# Side-chain replacements in a minibinder against a putative archaeal adenylate kinase

The target is a putative adenylate kinase from a Candidatus Woesearchaeota archaeon, or possibly one domain of it.

Target sequence: MKFFKTIVITGTPGTGKTLLAKKLSLLLDYAYFDVNSFIKKAHIYISFDRKRRSYVVDEAELARELAKVRKKAVQEGQEDTIRQLSNEPNRRSDLGIIFDSHLSHFLPAGKADLCIVARCGLKTLQKRLQARGYPAAKVRENLEAEIFEVCLSEARELGHNVLEFDTTCAAAADVGGLAARIRRLVCTRSGLGSL

Starting binder, 89 residues: RREDKYRFIIKQLREEYIEYAKKIRRRRSDGDVRGARRERRKMIKKFMEEAMEEFDSSSFNDDDAKIAKEILEEMLRRLRERLRRRRRR

The predicted pose of the binder on its target:
């Protein structure tokens, strides 16, 4: 498995990270892994905040469990990898796996070849969050998290190889170009690199 | 330029907000969630007041800058309100 690659996609809720992750999974022929569904099914949380409609997650446990998921995916043929606790069927891939969540960057950095942080302009983010029907307090908290760059800063502090990707203009977002850039990066023998 | 000043202030607030969040995580015992939240609010309030004092009333031409200012102003208003209230039991 010398070319099996692990990509984590993170970003503030509402930045379009899931659409990005699913498009990249198809373009790269990588397995897609829904970390948020996994958190719920594997009970990797301390509690549920009903006012904010969000789980309070045990980050250390999440890091350990994501590392186990990655290890099984690398080993290919493990039945446990196929039966991941997520809402979407996980397909196998000999090429790689993409983790998708605003918490994906808690996968240890040594286990990820690239961390993509989805970014979004604040006006667009506000509209997307409101369209989800979030309470006003949750909309504000996610806008604060993007203003303070929480996902980006955490990914960098954890030592990830970080690439920011702007999703503000969905029609102009060049996911195909990003996929081609990732293929070049992960296929070269000299290919440790900033993008 | 005003946009460059605003970006600098946001950068300073972000750095302090993240450091405060780390201190809260390290200082949390199993039973002291309220104390941790109050300390975080005091720290963020202090930095926001300092940052907003540096800005005279300036016009923002960028929609994102206007939204960011509105969010930060509302955050400061709520922090002042919570810090004035006596803690509920």

The site centres on a target helix where hydrophobic L143, I147 and F148 lie alongside charged R140 and E144, with E149 just beyond and a second patch at G121, L122 and K123. The binder meets it mainly through its first and third helices. Every structure and outcome here comes from computation, and no binding has been measured. Each candidate is made from, and compared with, the best design so far, called the baseline.

## 1. Candidate R14L/D64F

R14L/D64F scores far below the baseline. Binder R14, in helix 1, lies against target F148 and forms a salt bridge with E149, while binder D64, in helix 3, hydrogen-bonds to the backbone of target L122 and K123. Neither hydrophobic side chain can supply those polar interactions. The candidate cannot be placed reliably on the target, so its new contacts are unknown.

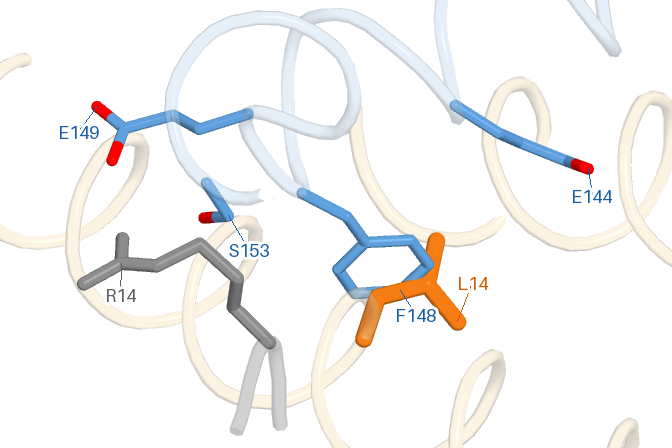
R14L overlaid on the earlier pose near target E144, F148, E149 and S153, with the old side chain gray, the new one orange and target residues blue. Throughout, dashed lines are the polar contacts of just the one model drawn; the discussion ignores those that don't recur across predictions.

## 2. Candidate D64Q/E74I

D64Q/E74I also falls far below the baseline, again with an uncertain placement. Glutamine is longer than aspartate and uncharged, and may suit the target backbone at L122 and K123 less well. Isoleucine removes the helix 3 acid beside target R140. Both candidates so far alter D64, which suggests it matters without isolating it.

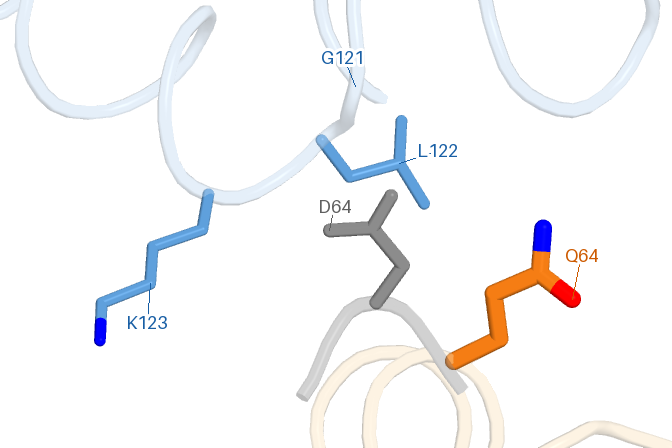
D64Q overlaid on the earlier pose beside target G121, L122 and K123.

## 3. Candidate I10H/A21F

I10H/A21F scores above the baseline and replaces it. In helix 1, binder A21 makes no lasting contact, whereas the larger F21 reaches target V150. Loop residue 10 gives up its contact with target I147, but the binder repositions and its I9 meets I147 and F148. The added hydrophobic contacts may explain the gain, though the two replacements cannot be separated.

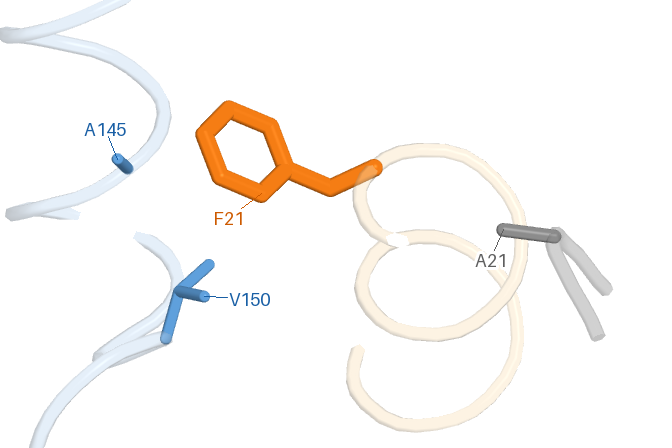
A21F near target A145 and V150, with the old binder overlaid on the new pose.

## 4. Candidate R14Y/I18F

With R14Y/I18F, the score drops below the baseline. Binder Y14 touches target F148, V150 and S153 but cannot form arginine's salt bridge with E149. One turn along, F18 leaves target V150 for acidic E154, a poorer partner for a nonpolar ring. The binder moves, losing its I9 contacts and a hydrogen bond from its Y17 to target E144.

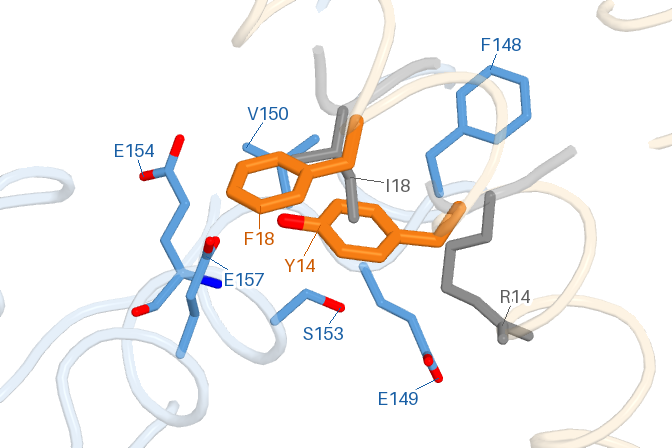
R14Y/I18F beside target F148, E149, V150, S153, E154 and E157.

## 5. Candidate D32A

D32A alone scores above the baseline and is carried forward. This binder loop position has no lasting target contact with either side chain. Elsewhere, binder E3 gains a salt bridge with target R156, binder R14 hydrogen-bonds to the F148 backbone, and binder E74 leaves target R140. The effect appears indirect, and the contacts do not reveal its cause.

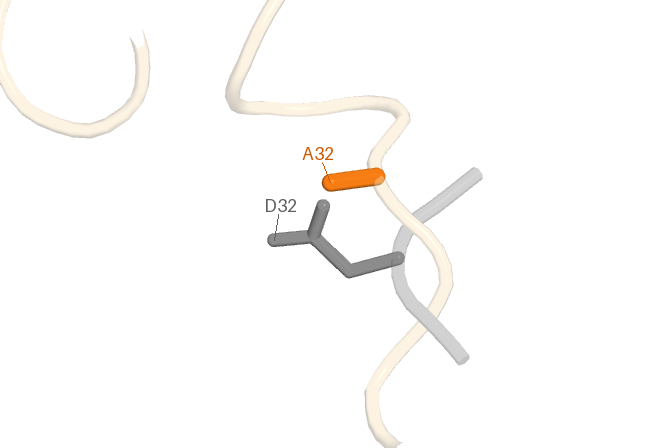
D32A, with no target residue near enough to draw.

## 6. Candidate I18V/I71V

I18V/I71V scores level with the baseline and is not adopted. Each replacement trims a methylene group from a branched hydrophobic side chain. Binder V18 still meets target V150, and V71 in helix 3 keeps L143, E144 and I147 while releasing R140. Both positions seem to tolerate the smaller residue.

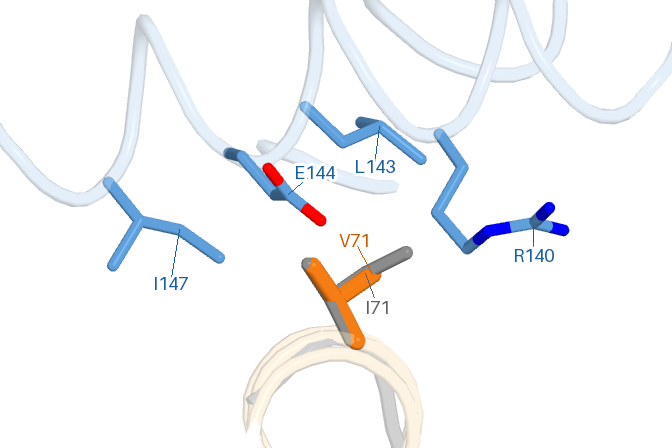
I71V beside target R140, L143, E144 and I147.

## 7. Candidate R2S/Y17S

The score for R2S/Y17S is below the baseline. Near the binder's N-terminus, S2 loses arginine's salt bridge with target D166. In helix 1, Y17 spans target E144, F148 and V150 and hydrogen-bonds to E144, whereas the short serine retains only F148. The binder settles differently, and either loss could contribute.

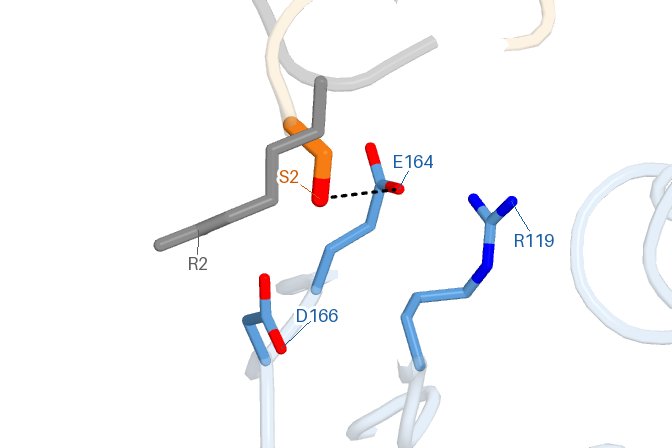
R2S near target R119, E164 and D166.

## 8. Candidate Y6R/Y17S

Y6R/Y17S lands far below the baseline. Binder loop residue Y6 rests against target L122, I147 and E149, and arginine keeps none of these contacts. S17 again holds only F148. In the altered pose, binder R25 gains salt bridges with target E59 and E154, but these apparently cannot make up for two lost aromatic rings.

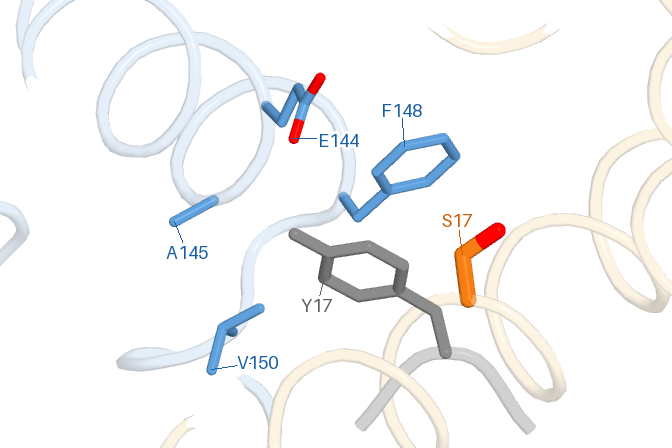
Y17S beside target E144, A145, F148 and V150.

## 9. Candidate I71V/M75L

I71V/M75L scores above the baseline and takes its place. Binder V71 again keeps target L143, E144 and I147 and releases R140. One turn along helix 3, L75 meets target E144 and F148, as methionine does. Leucine is less flexible and may fit there more snugly. The neutral showing of I18V/I71V points toward M75L, but that replacement is not tested alone.

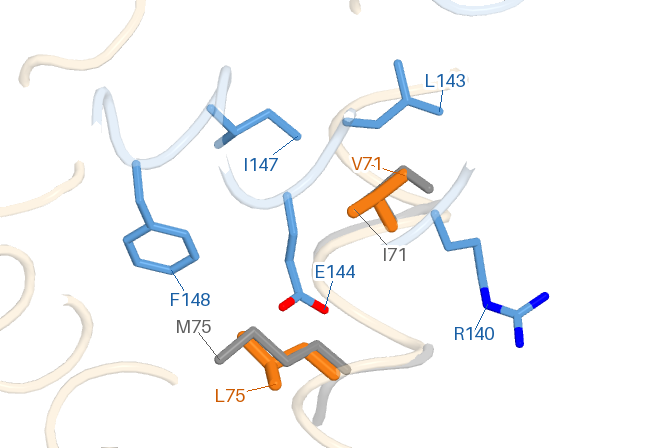
I71V/M75L beside target R140, L143, E144, I147 and F148.

## 10. Candidate L13Y/R26A

L13Y/R26A comes in far below the baseline. Binder L13, in helix 1, sits against target F148, while Y13 makes no lasting contact. In the following binder loop, A26 loses arginine's salt bridge with target E59 and only grazes V56. The candidate thus gives up both a central hydrophobic contact and a peripheral charge pair.

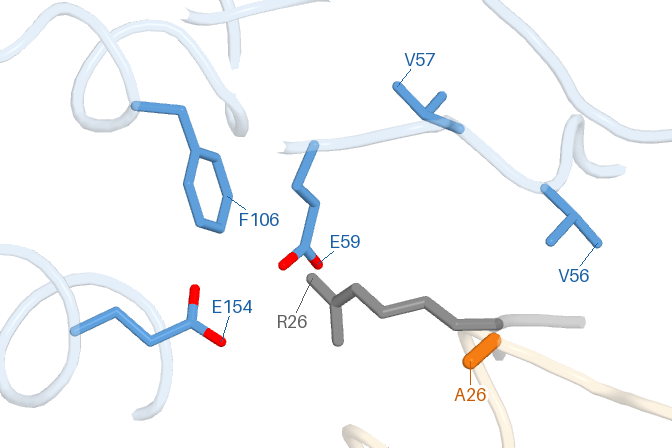
R26A near target V56, V57, E59, F106 and E154.

## 11. Candidate L13Y/R78D

L13Y/R78D likewise scores far below the baseline. Binder Y13 again misses target F148. In helix 3, binder R78 forms a salt bridge with target E144, whereas the shorter, negative aspartate contacts nothing consistently. Binder L72 also loses target I147, as it does in the previous candidate.

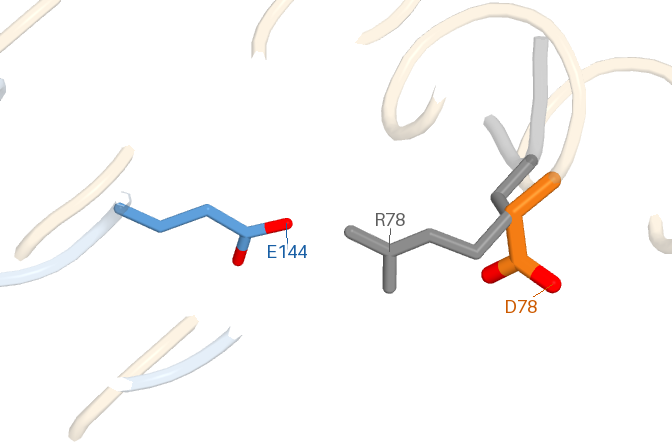
R78D near target E144.

## 12. Candidate L13Y

On its own, L13Y scores far below the baseline. The contact with target F148 disappears, as does that between binder I9 and target I147. This replacement is therefore enough to account for a large drop in the two preceding candidates. The bulkier, hydroxyl-bearing ring probably does not fit the space that leucine occupies.

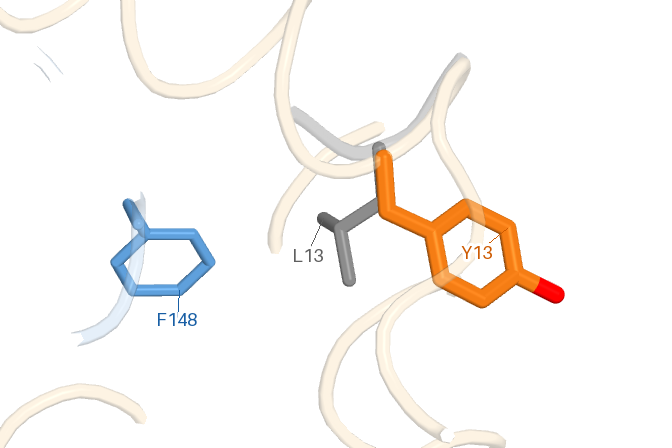
L13Y near target F148.

## 13. Candidate K45I/A65F

K45I/A65F leaves the score about unchanged, and the baseline stands. Neither binder position, in helices 2 and 3 respectively, holds a target contact before or after. Binder A68 gains target I147 as Y6 and I9 lose it. Added hydrophobic bulk that misses the target brings no evident benefit here.

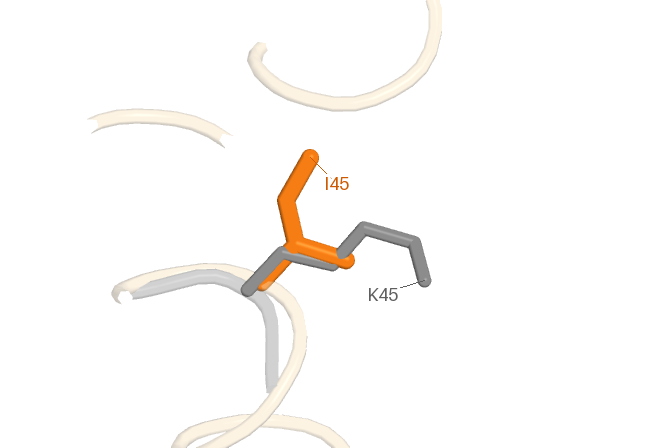
K45I, with no target residue within drawing range.

## 14. Candidate R78D/R85E

R78D/R85E scores below the baseline. Binder D78 again forfeits the salt bridge with target E144, while loop position 85 stays clear of the target with either charge. Binder M48 also loses target F148. The missing charge pair is a plausible cause, although an indirect effect of R85E cannot be excluded.

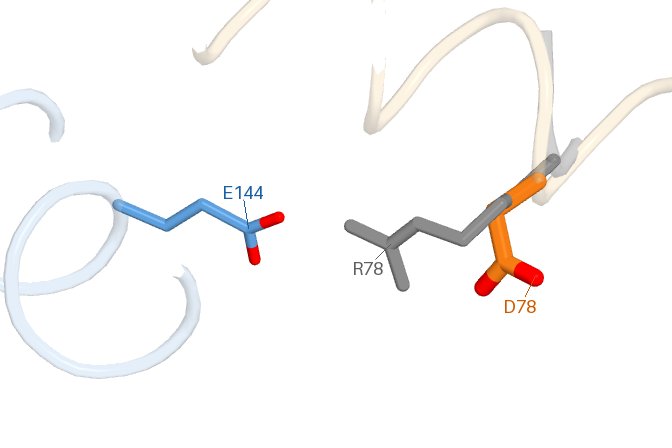
R78D near target E144.

## 15. Candidate Y17F/L72V

Y17F/L72V places far below the baseline. Without its hydroxyl, binder residue 17 cannot hydrogen-bond to target E144, and it loses V150 while keeping F148. In helix 3, binder L72 covers target I147 and F148, but the shorter valine only brushes F148. Both replacements are conservative, yet each removes a contact at the centre of the site.

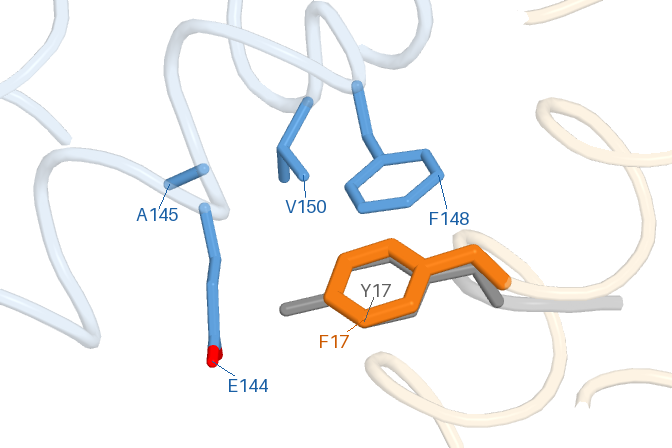
Y17F beside target E144, A145, F148 and V150.

## 16. Candidate L75E

The single replacement L75E scores far below the baseline. Binder L75 lies against target E144 and F148, whereas glutamate loses F148 and sets a negative charge beside E144. Binder L13 also loses F148, and R14 loses its hydrogen bond to that residue's backbone. Charge repulsion and lost hydrophobic cover together probably unsettle the interface.

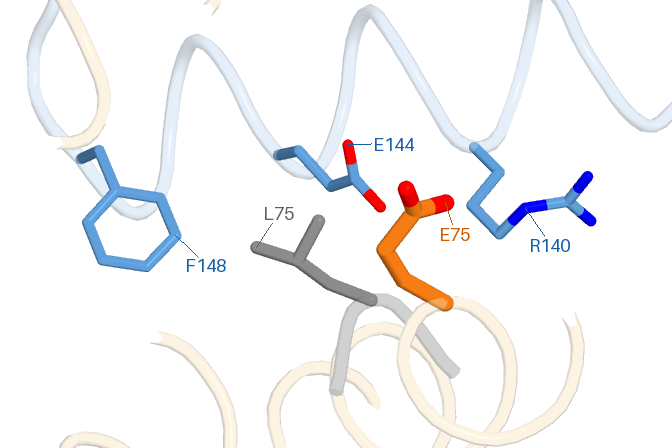
L75E beside target R140, E144 and F148.

## The resulting design

The best design is candidate 9, which carries I10H/A21F/D32A/I71V/M75L. It scores far above the starting binder, and its interface is predicted with confidence.

Final binder: RREDKYRFIHKQLREEYIEYFKKIRRRRSDGAVRGARRERRKMIKKFMEEAMEEFDSSSFNDDDAKIAKEVLEELLRRLRERLRRRRRR

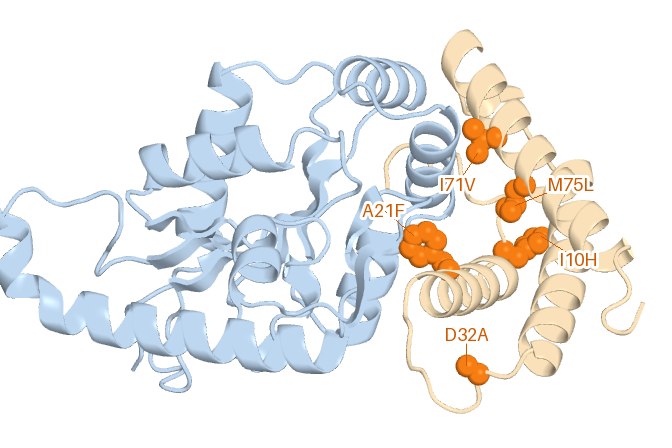
The final complex, with the target pale blue, the binder pale orange and side chains that differ from the start as orange spheres.

## What this target wants from a binder

The predictions favor a close hydrophobic fit around target I147 and F148, supplied by binder Y6, I9, L13, Y17, M48, V71, L72 and L75. The clearest evidence is at binder positions 13 and 75, where leucine is strongly preferred to tyrosine and glutamate, respectively. Valine suffices at 71, and I18 and F21 extend the nonpolar surface to target V150.

Around this core, the predictions favor specific polar partners, although the evidence comes from paired replacements. Binder R14 pairs with target E149, binder Y17 and R78 engage target E144, and binder D64 accepts hydrogen bonds from the target backbone at L122 and K123.

The changes to avoid are those that place an acid beside target E144, remove these polar partners, or shorten or crowd the side chains surrounding F148.